Designing a minibinder against a zebra mussel NTR domain protein

The target is an NTR domain-containing protein from Dreissena polymorpha: MKAFVFSVLFVSVLGRCECCTCVVRPILVQGCASDFIIKTKVKSELRDPADPEDFNGFYYKINKPSYSNIYKFNYLSDVSSANKARVYTSGSTAACGVYLEEGKTYILSGSVNKEKQRMETNSCSSWVEETSQISPESQQLLMQFQQETVECPQEN

The starting design is a 65-residue minibinder: MEFIEINIYLKKDENGDYYLEIIAEYYKDGKLEKRSQDLPVQPGEDLEKAAKFLLKTHIKEIERQ

This is the structural model for those sequences.
């Protein structure tokens, strides 16, 4: 009886984990798939969305991306002026949200949500690296993205 | 597609922060269109390189729509 109950509880817990799961990809692949790669300082803790039904509407305030802090930016015109000072994510790391520390500077990649006119990031698809800890590989790739010499998979 | 006019301006926002504004006017599919966007600029940044980046980016976005 006790062993049977223990086994059922163990299986139920494992089978009902609603945590973020995703395939770890090389930073080259993540950067190539991203709409943007920027260097930015985080200026706030994670803030609640204005619309509580917007589950990806949590955001950090950031320094606005400028030329010297942009390594790649597709759809720049699709980010509103107000949203250039923000990056959006999910409310918890269990929901694939990105954790960023206020006052730190990161290399940060993600996608542009054209409908909501904002930069979005998540732990599955984003390159997130604190610049004080940046690897030599990351430095080389940043220059390749900025110079548009990077060789992305399936590129002609 | 045929570009009629492209202008780049250095402007200052209400907080005193500089940005570049690009405005393009062009014909696409027989229709006259006008699109603009902004690029924040930090003190000490190379304005020529920033303007070239903004121009290239804006043209690419127009051509992809």
């Amino acid at each position: 009886m006790k062993a049977f109950v223990f086994s059922v509880l163990f299986v139920s817990v494992l089978g009902r984990c609603e945590c973020c799961t995703c395939v770890v990809r090389p930073i080259l692949v993540q950067g190539c798939a991203s709409d943007f790669i920027i260097k930015t300082k985080v200026k706030s803790e994670l803030r609640d969305p204005a619309d509580p039904e917007d589950f990806n509407g949590f955001y950090y305030k950031i320094n606005k991306p400028s030329y010297s802090n942009i390594y790649k930016f597709n759809y720049l015109s699709d980010v509103s002026s107000a949203n250039k000072a923000r990056v959006y994510t999910s409310g918890s790391t269990a929901a694939c949200g990105v954790y960023l520390e206020e006052g730190k500077t990161y290399i940060l990649s993600g996608s542009v949500n054209k409908e909501k006119q904002r930069m979005e990031t998540n732990s599955c698809s984003s390159w997130v690296e604190e610049t004080s800890q940046i690897s030599p590989e990351s430095q080389q790739l940043l220059m390749q993205f900025q110079q548009e010499t990077v060789e992305c998979p399936q590129e002609n | 597609m045929e570009f009629i006019e492209i202008n780049i301006y250095l402007k200052k926002d209400e907080n005193g922060d500089y940005y570049l504004e690009i405005i393009a006017e062009y014909y696409k599919d027989g229709k006259l269109e006008k699109r603009s966007q902004d690029l924040p600029v930090q003190p000490g940044e190379d304005l020529e390189k920033a303007a070239k980046f903004l121009l290239k980016t804006h043209i690419k976005e127009i051509e992809r729509q």

The site centers on the target's loop from Lys64 to Ile70 and the stretch from Asn74 to Lys84, with Glu148 also in reach. The binder meets it with its third strand, the following loop and its helix. All structures and binding outcomes here come from computer prediction, and none from experiment. Changes are always to the binder, and each mutant is built on the running best and compared with it.

We begin with L39V + K56H. Leu39, on the strand, only grazes the target's Tyr67, Ile70 and Leu76, while Lys56, on the helix, forms a salt bridge with the target's Glu148. The pair is predicted to be neutral and is not kept. Val39 rests against the target's Ser66 and His56 hydrogen-bonds to Glu148, so gains and losses may balance.

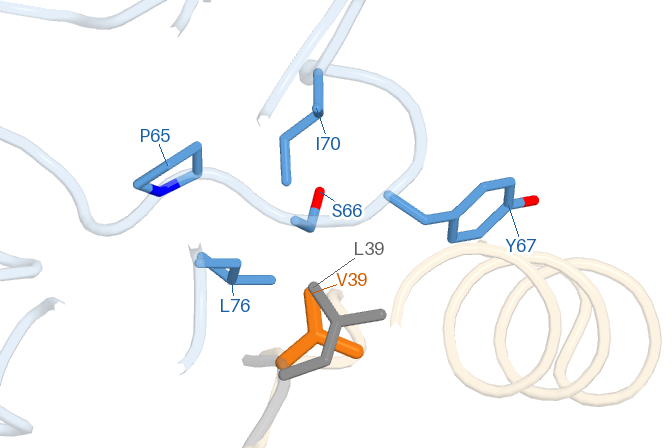
Close-up of L39V near target Ser66, Tyr67, Ile70 and Leu76, with the old side chain gray, the new one orange and target residues blue. These views use one predicted model apiece and draw its polar contacts as dashes; the text counts only contacts that most of the models share.

L39Y replaces the same lightly engaged leucine with an aromatic residue. Predicted affinity decreases sharply. Tyr39 hydrogen-bonds to the backbone of the target's Tyr67, but the binder's Gln37 and Pro40 lose packing contacts. The ring is probably too bulky to fit without displacing the strand.

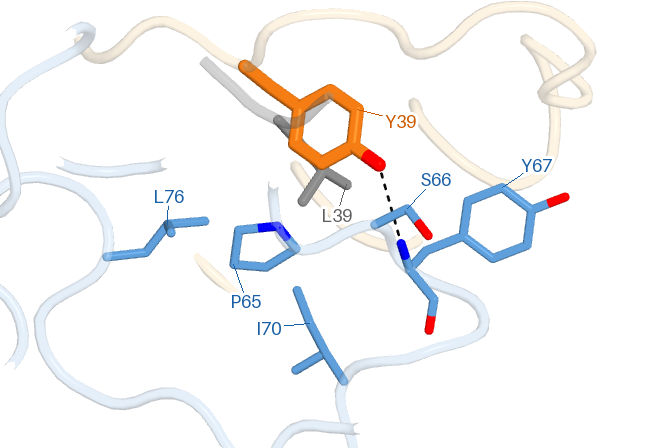
L39Y with target Ser66, Tyr67, Ile70 and Leu76.

E45T changes a loop glutamate that hydrogen-bonds to the target's Ser66 and Ser68, including the Ser68 backbone. This mutant comes out far behind in the prediction. Thr45 merely brushes the target's Tyr67, suggesting that a short, uncharged side chain cannot replace a carboxylate beside this loop.

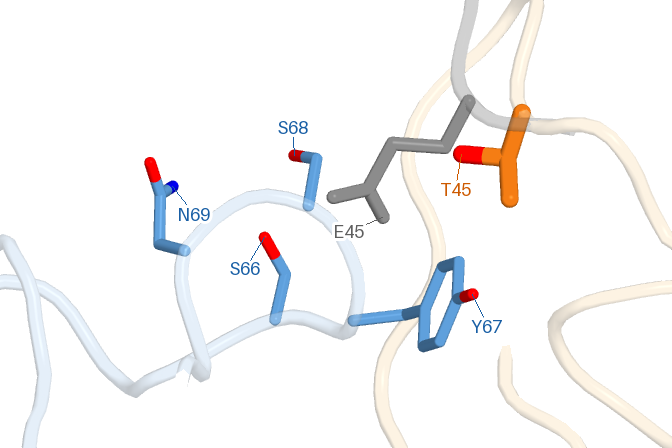
E45T with target Ser66, Tyr67, Ser68 and Asn69.

E61D shortens a helix glutamate that lies against the target's Tyr75 and hydrogen-bonds to the backbone of Tyr75, Leu76 and Ser77, and to the Ser77 side chain. The mutant is predicted to bind better and becomes the running best. Asp61 keeps these contacts, and the binder's Arg35 gains a salt bridge with the target's Asp78. The shorter side chain may draw the partners closer while still accepting hydrogen bonds from the backbone NH groups.

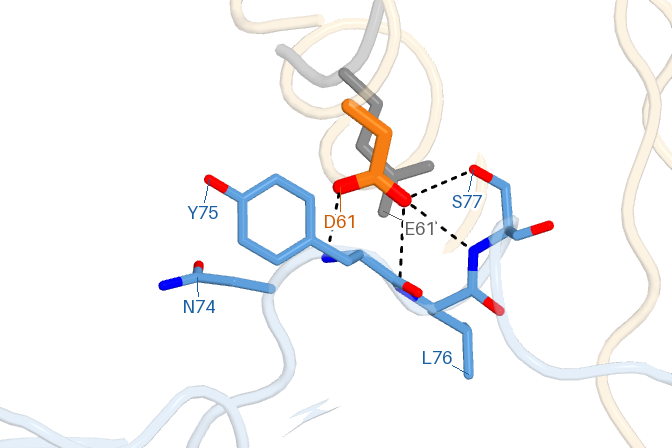
E61D with target Asn74, Tyr75, Leu76 and Ser77.

Next, A50L enlarges a helix alanine that sits against the target's Tyr67. It ranks lower. Leu50 still touches the tyrosine, but the binder's Asp38 loses its bonds to the target's Ser81 and Lys84. Extra bulk here may shift how the binder sits.

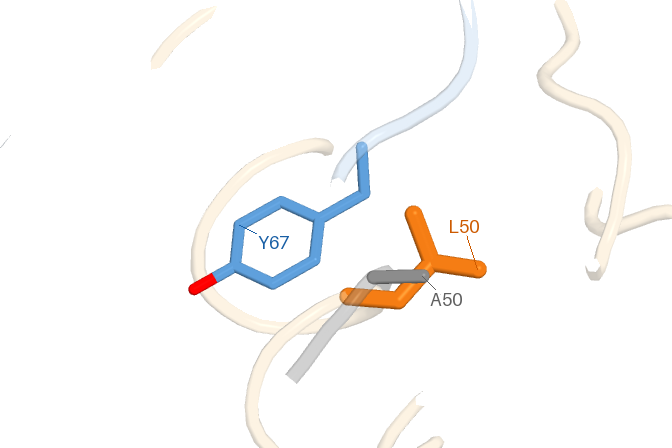
A50L with target Tyr67.

In P40L + Q42E, the strand's Pro40 contacts the target's Lys64, and the loop's Gln42 skims Lys64 and Ser66. Predicted affinity increases, and both changes are carried forward. Leu40 lies against Lys64 and Ser66 and makes a backbone hydrogen bond with the target's Tyr67, while Glu42 contacts Ser66. Replacing proline frees a backbone NH and may improve the fit, but the two contributions cannot be separated here.

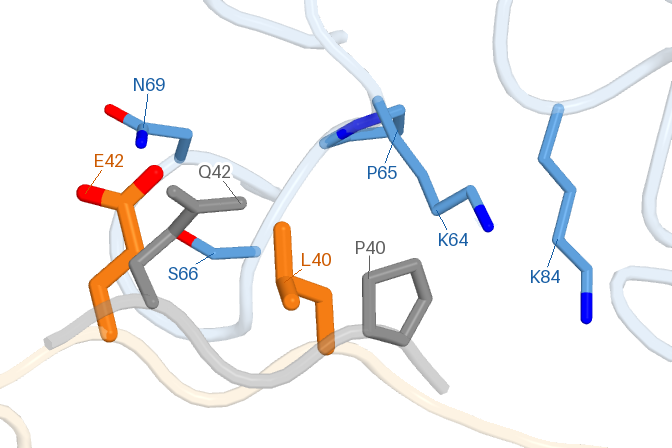
P40L + Q42E with target Lys64, Pro65, Ser66, Asn69 and Lys84.

E45D shortens Glu45, which now hydrogen-bonds to the target's Ser66 and Ser68 and to the backbone of Tyr67 and Ser68. The prediction is essentially unchanged, and Glu45 stays. Asp45 retains only contact with Tyr67, but the binder's Glu42 picks up hydrogen bonds to the target's Ser66 and Asn69. This neighboring acid, absent when threonine was tried, may compensate, or the retained charge may matter.

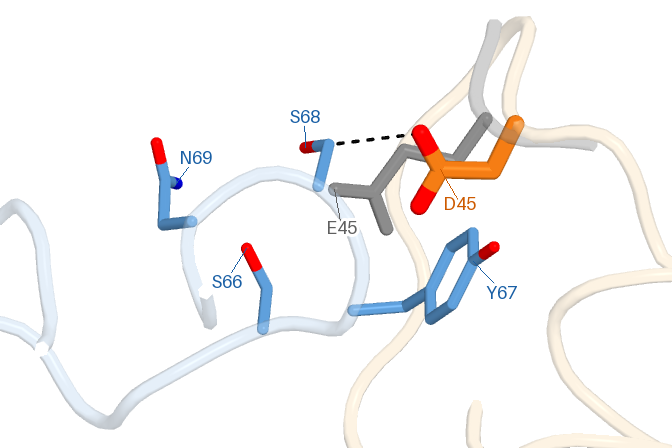
E45D with target Ser66, Tyr67, Ser68 and Asn69.

R35A + E42D alters Arg35, a strand residue bonded to the target's Ser77 and Asp78, and Glu42, which touches the target's Ser66. The pair is predicted to be deleterious. Asp42 hydrogen-bonds to the target's Ser66 and Ser68, but Ala35 makes no lasting contact. The lost salt bridge is a plausible cause, though neither change is tested alone.

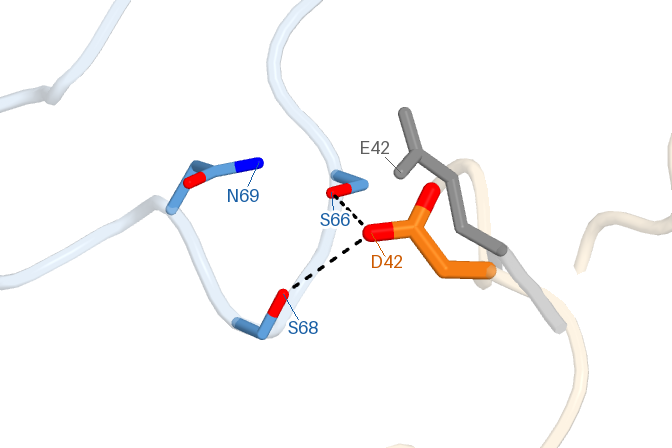
E42D with target Ser66, Ser68 and Asn69.

E42R + D61G reverses the charge beside the target's Ser66 and removes the aspartate that binds the target's backbone from Tyr75 to Ser77. The mutant is predicted to bind much worse. Arg42 still touches Ser66, whereas Gly61 loses hold of the target. Missing hydrogen bonds are the likelier cause, and glycine can also weaken a helix, but the arginine may contribute.

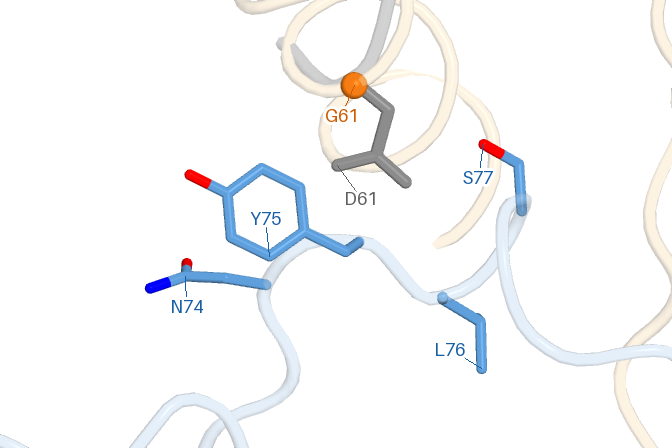
D61G with target Asn74, Tyr75, Leu76 and Ser77.

R35K swaps the arginine that engages the target's Ser77 and Asp78 for another basic residue. It ranks about level, so Arg35 remains. Lys35 keeps the salt bridge without the Ser77 hydrogen bond, suggesting that positive charge is the useful feature.

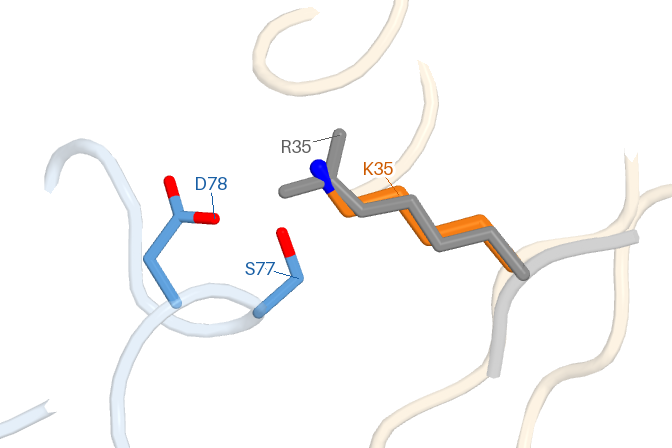
R35K with target Ser77 and Asp78.

A50F + D61W puts aromatic rings in place of Ala50, against the target's Tyr67, and Asp61, bonded to the target's Tyr75 to Ser77. The result ranks far lower. Phe50 contacts Tyr67, and Trp61 reaches the target's Ser77 and Asp78, but the backbone hydrogen bonds at position 61 disappear, as does the binder's Arg35 salt bridge. Crowding at either position could add to the damage.

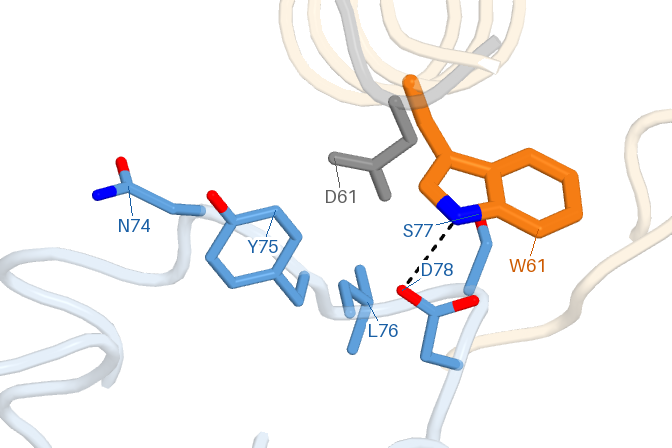
D61W with target Asn74, Tyr75, Leu76, Ser77 and Asp78.

Q37R changes a strand glutamine lying against the target's Leu76 and Ser77. There is a large fall in predicted affinity. Arg37 hydrogen-bonds to the Ser77 backbone but leaves Leu76, and the binder's Asp38 loses a backbone bond to the target's Lys84. A long, positive side chain probably fits poorly between that leucine and lysine.

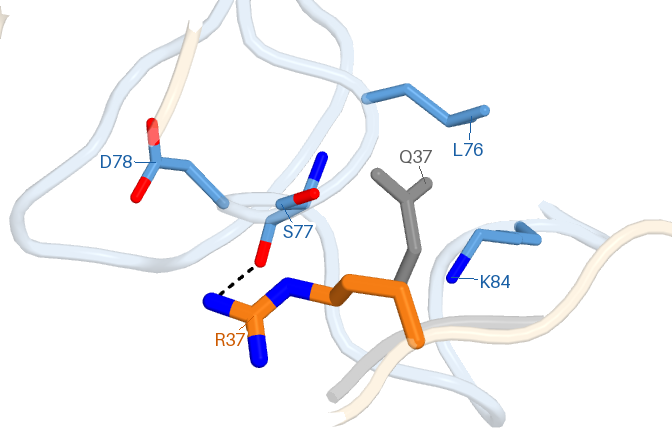
Q37R with target Leu76, Ser77, Asp78 and Lys84.

L40E introduces an acid where Leu40 touches the target's Lys64 and Ser66 and bonds to the Tyr67 backbone. It comes out behind in the prediction. Glu40 forms a salt bridge with Lys64, but the backbone bond goes, along with the binder's Glu45 bond to Ser66. An exposed charge pair may not repay the loss of a nonpolar side chain.

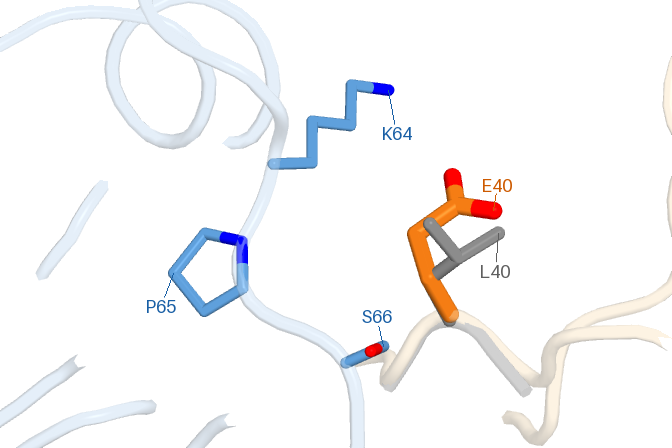
L40E with target Lys64, Pro65 and Ser66.

E42K + K56N replaces Glu42, beside the target's Ser66, and Lys56, paired with the target's Glu148. Predicted binding hardly moves, and neither change is adopted. Lys42 still touches Ser66, while Asn56 has no persistent partner. Unless the effects cancel, neither original charge matters much.

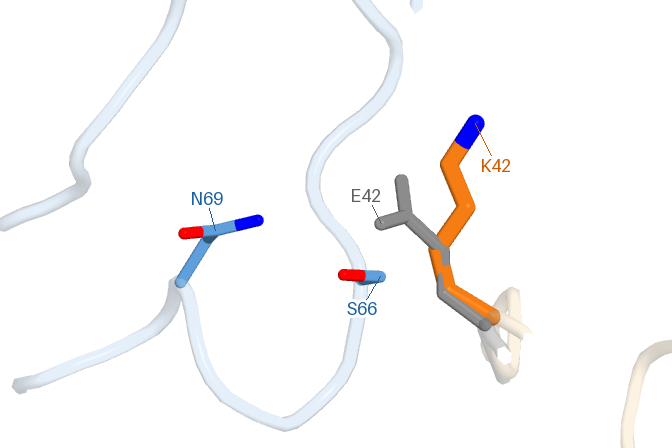
E42K with target Ser66 and Asn69.

K56N alone changes just the lysine paired with the target's Glu148. It is predicted to be neutral, and Lys56 stays. Asn56 again makes no lasting contact, so this salt bridge appears dispensable. By inference, position 42 also tolerates lysine, which points toward D61G as the main problem in E42R + D61G.

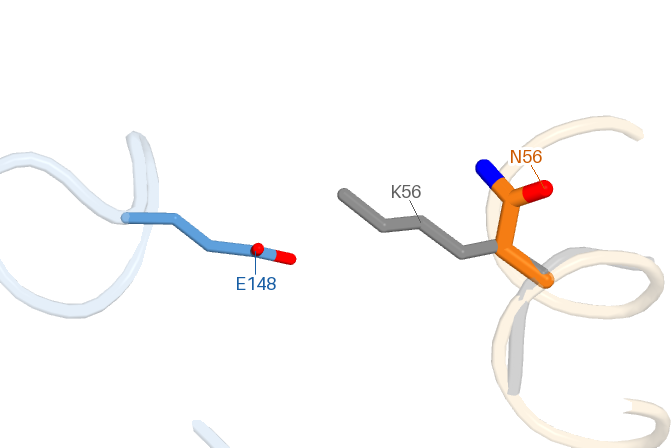
K56N with target Glu148.

Q37V puts a small, branched side chain in place of the glutamine against the target's Leu76 and Ser77. It comes out ahead in the prediction and is kept. Val37 retains both contacts. The binder's Asp38 gains a hydrogen bond to the target's Ser81, although backbone bonds to the target's Lys84 and Tyr67 are lost. Valine favors strands and probably makes a better nonpolar partner for Leu76.

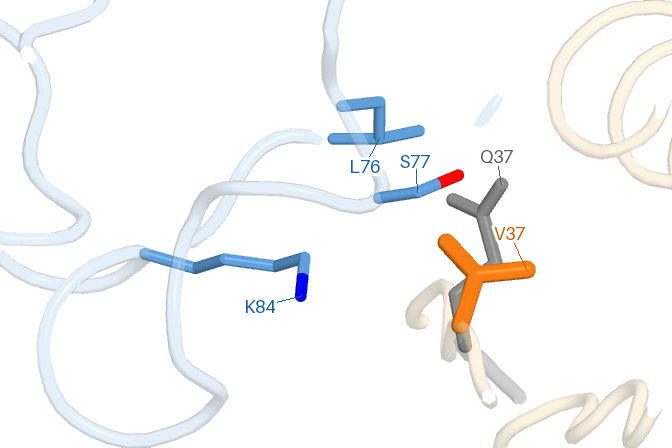
Q37V with target Leu76, Ser77 and Lys84.

The overall best, Q37V + P40L + Q42E + E61D, has a confidently modelled interface and is predicted to bind far better than the starting design: MEFIEINIYLKKDENGDYYLEIIAEYYKDGKLEKRSVDLLVEPGEDLEKAAKFLLKTHIKDIERQ

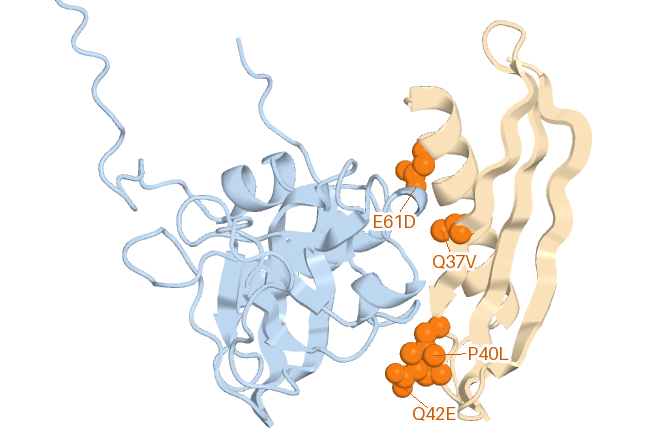
The whole final complex, with the target pale blue, the binder pale orange and side chains that differ from the start as orange spheres.

The predictions favor a binder that offers carboxylates to two stretches of the target: aspartate at position 61 for the backbone from Tyr75 to Ser77, and an acid at 45 beside Ser66 to Ser68. Between them they favor compact nonpolar contacts, with valine at 37 against the target's Leu76, leucine at 40 along its Lys64 and Ser66, and alanine at 50 against its Tyr67. The binder's Phe53 also covers Tyr67, and its Asp38 pairs with the target's Lys84, though neither was varied. Position 35 appears to want a positive charge facing the target's Asp78, while 42 and 56 are tolerant.

The predictions argue against arginine at 37, tyrosine at 39, glutamate at 40, threonine at 45 and added bulk at 50, and probably against removing the carboxylate at 61. Several of these changes create a hydrogen bond or salt bridge and still rank lower, so a new contact should be weighed against what it disturbs.